A minibinder against the nuclease RuvC

The starting design was a 69-residue minibinder that laid its third strand alongside a strand of the target, the crossover junction endodeoxyribonuclease RuvC from Lentisphaerota.

Target sequence: MIVLGIDTAIRCTGYGAVDFRSLNDIRILDCGVISNSAKLPHSECLRRLAGGVRQLISQFKPEALSLEDAFCSRNIKTAMILSLARGAVITIAAEASVPVYVYSPKTAKRAATGNGSASKEQVAALISSMLGINIKDIPLDATDALALAMCHGQVLIRPELKELLPKPV

Starting binder sequence: MRRDYDDVAFRARLHGIKLIPLPDGGAYLHRRSPDPRFPGIEHNPFYYIAPDMTDAQIDALLARVIAEQ

Computed backbone of the complex, before any changes:
Amino acid sequence: MIVLGIDTAIRCTGYGAVDFRSLNDIRILDCGVISNSAKLPHSECLRRLAGGVRQLISQFKPEALSLEDAFCSRNIKTAMILSLARGAVITIAAEASVPVYVYSPKTAKRAATGNGSASKEQVAALISSMLGINIKDIPLDATDALALAMCHGQVLIRPELKELLPKPV
Amino acid sequence: MRRDYDDVAFRARLHGIKLIPLPDGGAYLHRRSPDPRFPGIEHNPFYYIAPDMTDAQIDALLARVIAEQ
Repeated sequence: MIVLGIDTAIRCTGYGAVDFRSLNDIRILDCGVISNSAKLPHSECLRRLAGGVRQLISQFKPEALSLEDAFCSRNIKTAMILSLARGAVITIAAEASVPVYVYSPKTAKRAATGNGSASKEQVAALISSMLGINIKDIPLDATDALALAMCHGQVLIRPELKELLPKPV
Repeated sequence: MRRDYDDVAFRARLHGIKLIPLPDGGAYLHRRSPDPRFPGIEHNPFYYIAPDMTDAQIDALLARVIAEQ
């Protein structure tokens, strides 16, 4: 079962593709970023984000996308822009008939590490250990996306976490 | 249980490809790869080497990963 984790942003979206083959066989396939120059207008950033997500879905044929739940920013303009980016991703997933699951940052940390208050460093260290990789070998912006992929995959394959499974968006 | 990957790792490194041994006796071949179709996508793919792959299968995989650059 392949899960595509996406940490949506207008200028630098992280992604992680992970194959959950069994409780003891979890393989990373790819991770990276979809980046847009600061000079690009938001409409072009959204077009590139949508195209990039469509390409990743075509490439990995994931059974699910895992996204971070929306939360209010103190900056309303930033929150609106992030919502546009999230909307683009959800639209492309629907186009491909791929269900989207959203997780709060606290739930994602708890599913990945057992600690909802874990630091980013603690989350990164556990992901590295579980995947057999060094976190320094991947882009920093991909780490949160890998955490989202790990969260959904763990929720699906671990019986004690099944109650954390949200309804698909 | 650990397979000796030193020769494959050396040959991979000459092409900017890292070999990461895994606890199951397998490994990843790993590199950064810009996406030729979508400007702005930066991939970091991981190609799995199963513990039971033959040397010929590993060589073929490495050759394929090199050719995809």

All structures and binding effects described here were predicted by computer, and none was measured in a laboratory.

Binder residues G40, E42, N44 and F46 paired, backbone to backbone, with target S35, V33, C31 and L29, respectively. At one end of this ladder, binder F38 and I41 reached a target helix. Toward the other, binder Y28 lay against target I28 and I133, and binder K18 formed a salt bridge with target D137. Every mutation was made in the binder and compared with the running best, initially this design.

The first mutant carried I41T, in the third strand, where isoleucine touched target Y15, I34 and G52. The binder bearing I41T was predicted to engage the target less tightly than the running best. Threonine touched target V33 and I34 but no longer Y15 or G52, and the backbone pairing of binder G40 with target S35 disappeared. A smaller, more polar side chain probably filled this largely nonpolar spot poorly, and the mutation was dropped.

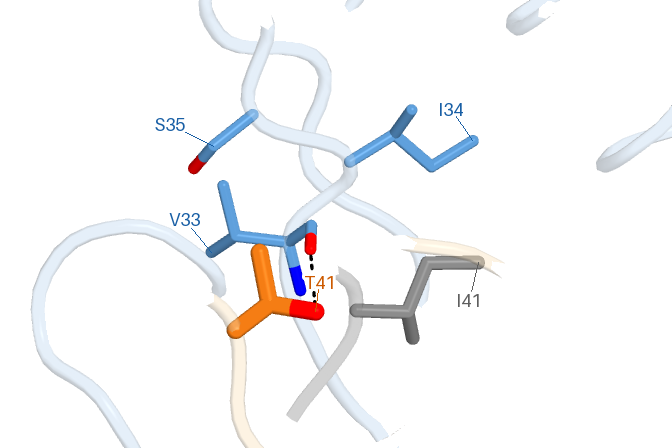
I41T near target V33, I34 and S35, with the old binder laid onto the new pose, the old side chain gray, the new one orange and target residues blue. Throughout, dashed lines are the polar contacts of just the one model drawn; the text follows the consensus of the predictions, so the two can differ.

G40N changed the loop just before that strand, where the glycine backbone hydrogen-bonded to target S35. The modeled complex suggested that G40N greatly tightened binding, and it became the running best. Asparagine kept the backbone pairing with target S35, lost the other bond to that residue and gained no steady contact. The contacts did not explain the gain, though replacing a flexible glycine may have steadied the loop.

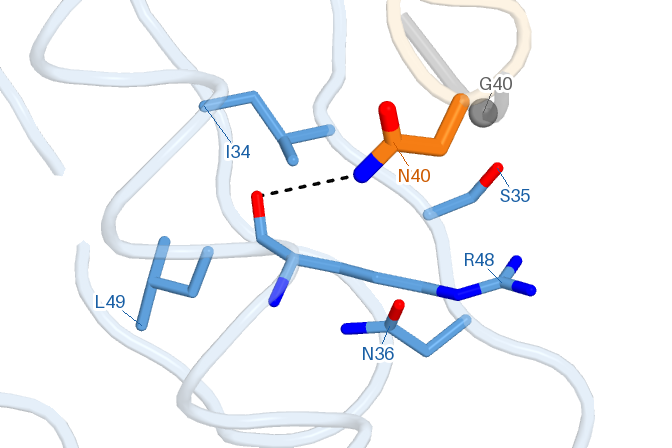
G40N beside target I34, S35, N36, R48 and L49.

I20M replaced a first-strand isoleucine that rested against target I133 and D137. Its predicted effect on binding was unfavorable, and it was set aside. Methionine reached target I133 but not D137. The rigid, branched isoleucine, which suits strands well, perhaps covered this edge better than a flexible chain could.

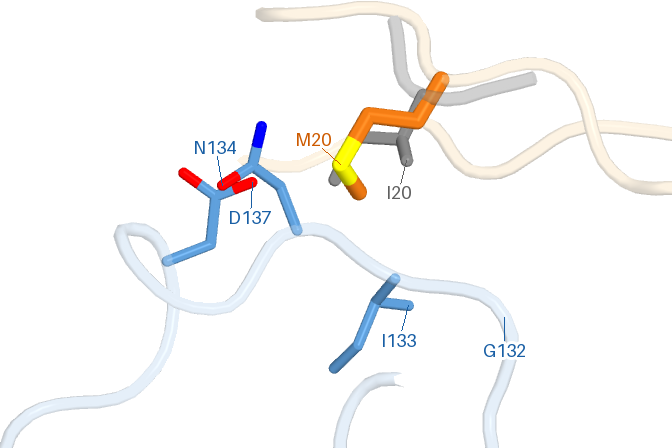
I20M beside target G132, I133, N134 and D137.

I41M returned to binder I41, which in the running best touched target Y15, G52 and Q55. With I41M applied, binding was expected to go down, so isoleucine stayed. Methionine kept target Y15 and G52 and traded Q55 for I34 and L56. Taken with the threonine result, this suggested that the site selected for shape as well as nonpolar character.

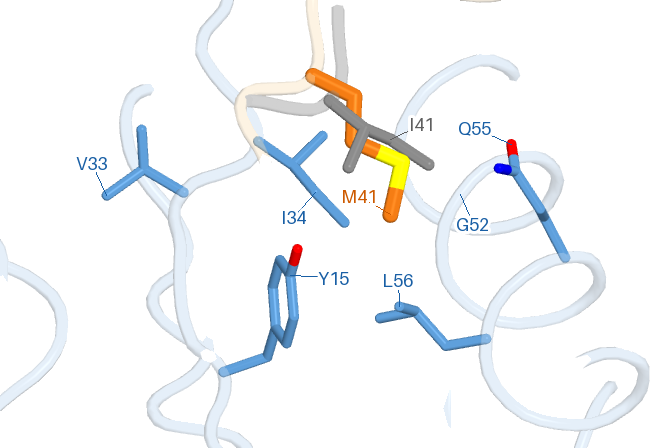
I41M among target Y15, I34, G52, Q55 and L56.

Y48A replaced a third-strand tyrosine that lay against target R27. In the prediction, this variant left the binder far less able to bind, and it was discarded. Alanine still touched target R27, while binder H43 lost its packing against target D30. An aromatic ring can cover an arginine and attract its charge in a way a methyl group cannot, which probably mattered here.

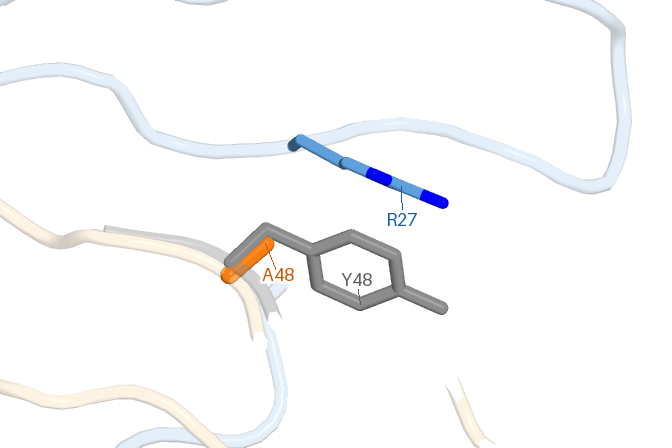
Y48A beside target R27.

F38N/F46L changed two phenylalanines. Binder F38, in a loop, touched target Q55, and binder F46, in the third strand, touched target I28, L29, I133 and D137. The binder bearing both mutations was predicted to stick far worse than the running best, and neither was kept. Binder N38 only grazed the target helix, while L46 retained the backbone pairing but packed against target I28 alone. Lost aromatic surface was a likely cause, although this mutant could not divide the blame between the sites.

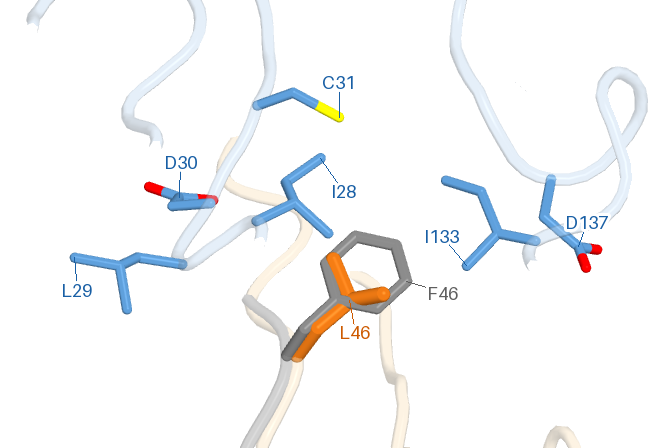
F46L among target I28, L29, D30, C31, I133 and D137.

Y28H/H43F altered the second and third strands. Besides its packing, binder Y28 hydrogen-bonded to the backbone of target I28, while binder H43 hydrogen-bonded to target Y15 and D30. The double mutant was computed to engage the target far less tightly than the running best and was rejected. The pose shifted, binder H28 had no steady contact, and F43 merely brushed target C31. The lost hydrogen bonds may have held the binder in place, but neither mutation was tested alone.

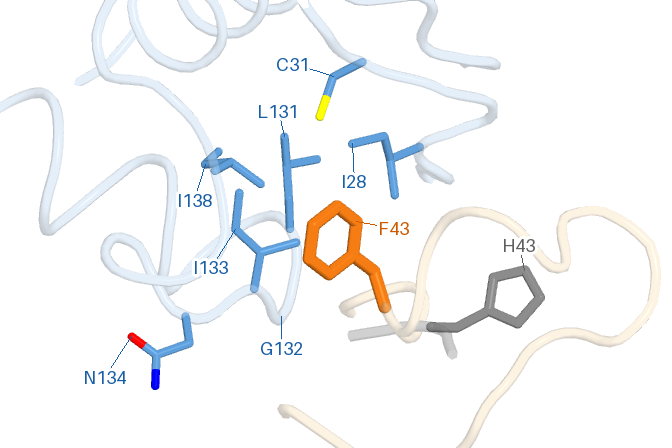
H43F, with the old binder laid onto the new pose and target residues including I28, C31, I133 and I138.

P45F replaced a third-strand proline that only skimmed target L29 and D30. The model suggested that P45F tightened binding, and it joined G40N in the running best. The new ring lay against target D30 and Q59, and neighboring binder F46 exchanged target D137 for I138. Phenylalanine probably covered surface that proline had left unused. It also restored a backbone NH, which may have favored a regular strand.

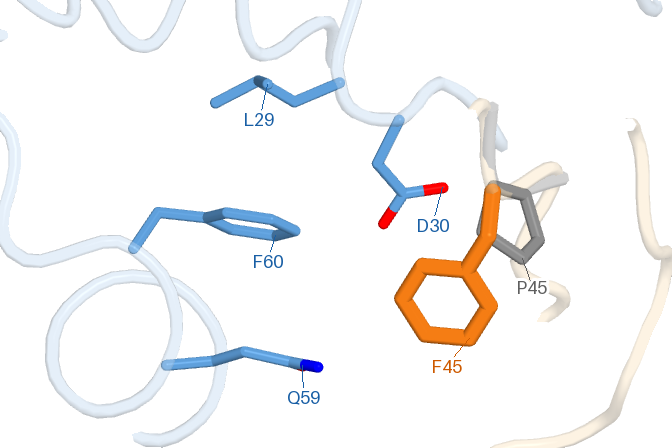
P45F beside target L29, D30, Q59 and F60.

H43R changed the histidine that leaned on target D30 and hydrogen-bonded to it and to target Y15. The computed effect was unfavorable, and histidine stayed. Arginine formed a salt bridge with target D30 and hydrogen bonds with Y15 and Q59, but binder F45 lost its contacts with target D30 and Q59. The longer side chain seemed to compete with its neighbor, so that attractive new bonds came at a net cost.

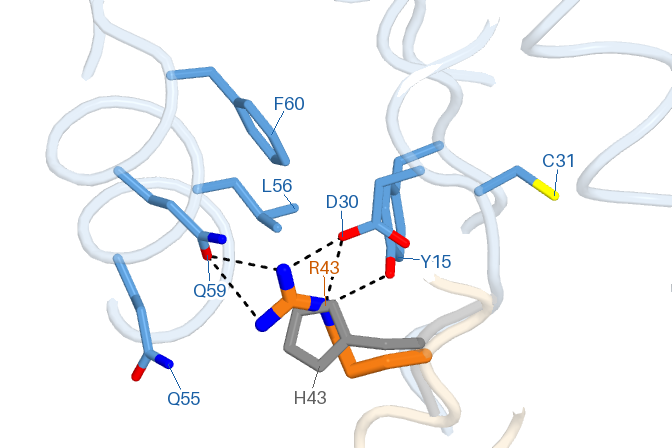
H43R among target Y15, D30, L56, Q59 and F60.

S33T changed a second-strand serine with no steady target contact. With S33T applied, binding was expected to stay about flat, and the running best was unchanged. Threonine made no lasting contact either, so its extra methyl group presumably lay too far away to matter.

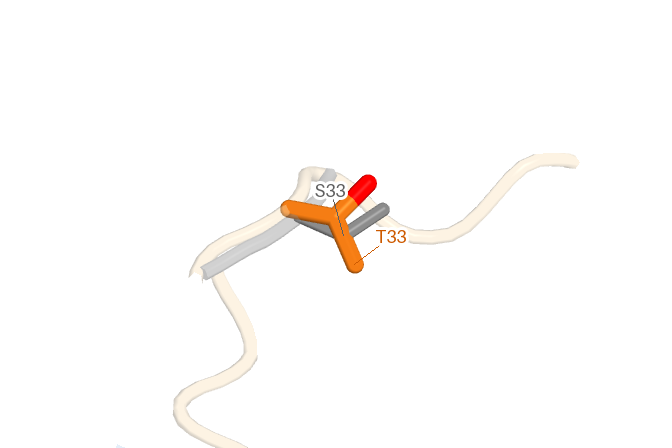
S33T, with no target residue close enough to be drawn.

N44E lay in the middle of the paired strand. The asparagine backbone bonded to target D30 and C31, and its side chain touched C31 and hydrogen-bonded to that residue's backbone. The variant was predicted to leave the binder far less able to bind, and it was dropped. Glutamate kept the backbone bonds and touched target C31 and P139, but the side-chain hydrogen bond was gone. An amide can donate such a bond and a carboxylate cannot, a likely reason for the loss. Repulsion from target D30 or D137 may have added to it.

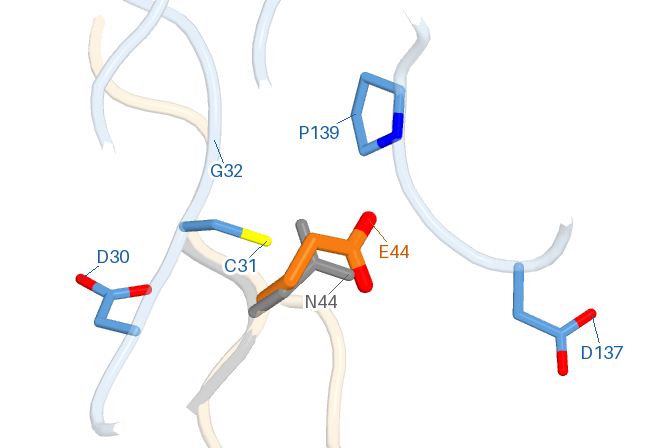
N44E among target D30, C31, G32, D137 and P139.

F46A replaced the ring that now sat against target I28, L29, I133 and I138. The binder bearing F46A was modeled as sticking far worse than the running best, so phenylalanine remained. Alanine preserved the backbone pairing with target L29 but packed only against I28, as leucine had in the double mutant. Strand pairing apparently needed the support of a large side chain in this hydrophobic patch.

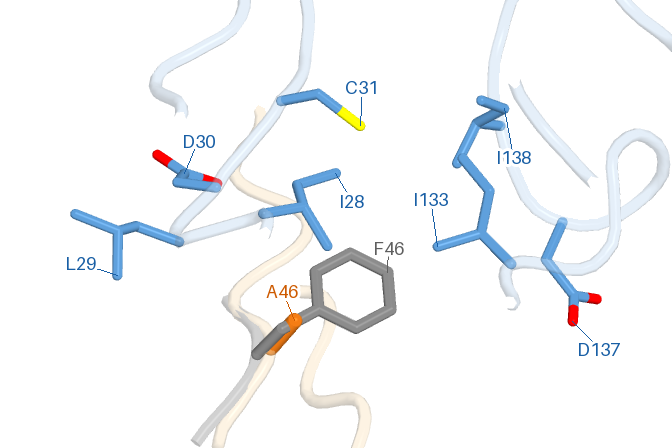
F46A among target I28, L29, I133, D137 and I138.

F38W changed the loop phenylalanine, then touching target G51, G52 and Q55. The modeled complex suggested that F38W did not appreciably change binding, and it was not adopted. Tryptophan kept those contacts, reached target R48 and hydrogen-bonded to its backbone. Glycines leave a flat patch on a helix, and either ring probably covered it adequately.

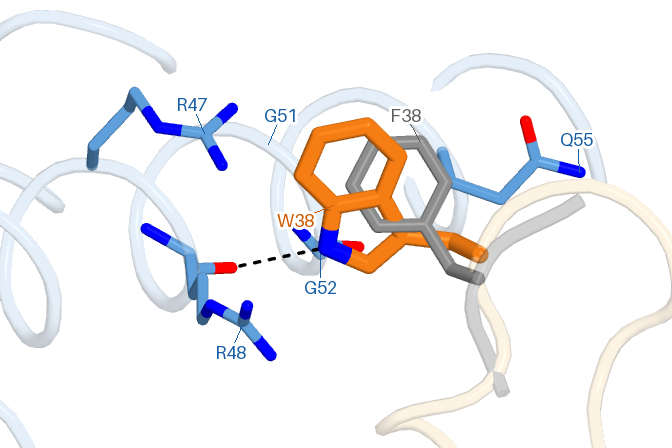
F38W beside target R47, R48, G51, G52 and Q55.

E42D shortened a third-strand residue whose only contact was its backbone pairing with target V33. The prediction showed essentially no effect, and glutamate stayed. Aspartate paired in the same way, although binder F46 lost touch with target I138. Side-chain length probably mattered little because the backbone did the work.

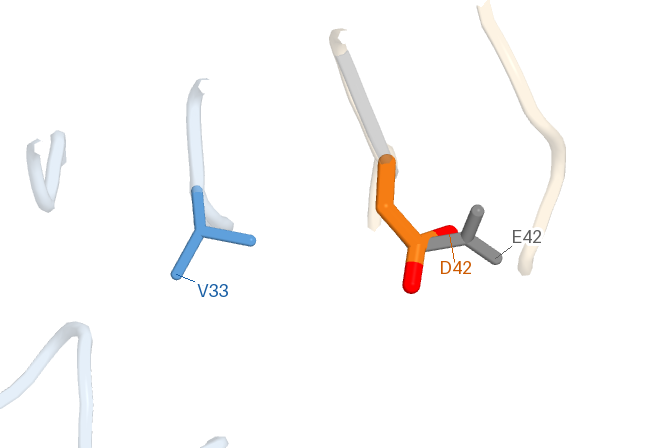
E42D beside target V33.

Y48W revisited the tyrosine lying against target R27. With Y48W applied, binding was expected to remain about level, so tyrosine was retained. Tryptophan rested against the same arginine. Together with the alanine result, this suggested that a broad aromatic face was what counted, with no benefit from a larger one.

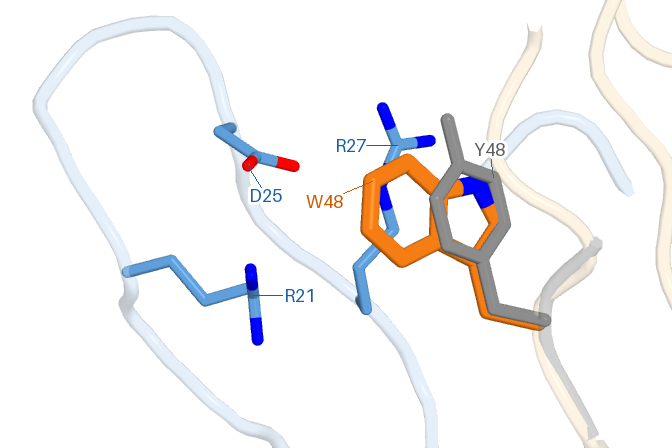
Y48W beside target R21, D25 and R27.

D7S/D24N replaced aspartates in the binder's first helix and in a loop, neither in steady contact with the target. The variant was predicted to leave the binder better able to bind, and both mutations were carried forward. Neither new residue made a steady contact. Elsewhere, binder N44 gained target P139, while binder H30 and F46 lost target D137 and I138, respectively. These shifts did not explain the gain. Removing negative charge may have helped, but neither mutation could be credited alone.

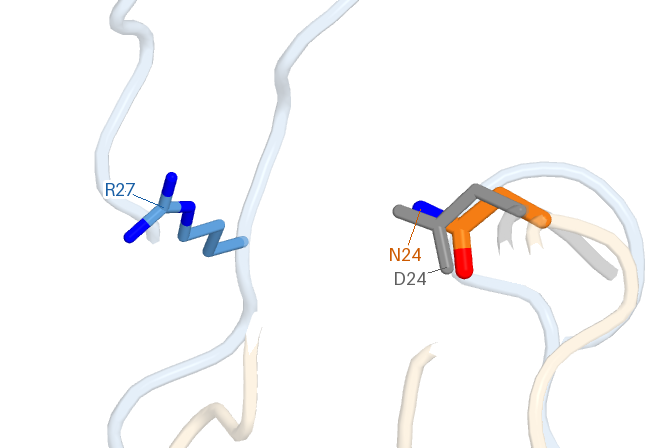
D24N with target R27.

The best design overall was therefore D7S/D24N/G40N/P45F. It was predicted to bind far better than the starting design, and its interface was modeled with confidence.

Final binder sequence: MRRDYDSVAFRARLHGIKLIPLPNGGAYLHRRSPDPRFPNIEHNFFYYIAPDMTDAQIDALLARVIAEQ

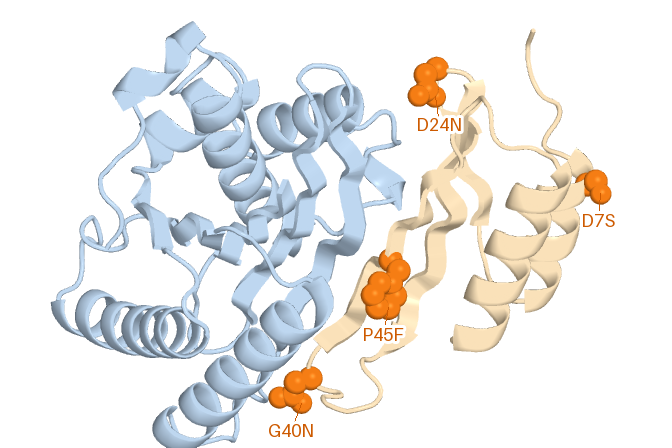
The whole final complex, with the target pale blue, the binder pale orange and the side chains that differ from the start as orange spheres.

For this target, the predictions favored a binder strand paired with the stretch from target L29 to S35 and supported by well-fitted side chains. On the binder, they preferred asparagine to glycine at position 40, and isoleucine to threonine or methionine at 41. They favored histidine at 43, bonding to target Y15 and D30, and asparagine at 44, bonding to the backbone of target C31. Aromatic rings carried much of the rest: phenylalanine at 45 against target D30 and Q59, phenylalanine at 46 against target I28, L29 and I133, and tyrosine or tryptophan at 48 against target R27. Keeping binder Y28 and a ring at 38, and neutralizing positions 7 and 24, had support from double mutants only.

Conservative swaps at binder positions 33, 38 and 42 made little predicted difference. The changes the predictions advised against were trimming the rings at 46 or 48 to alanine, putting glutamate at 44, and introducing long, flexible side chains at 20, 41 or 43, even where these made new contacts.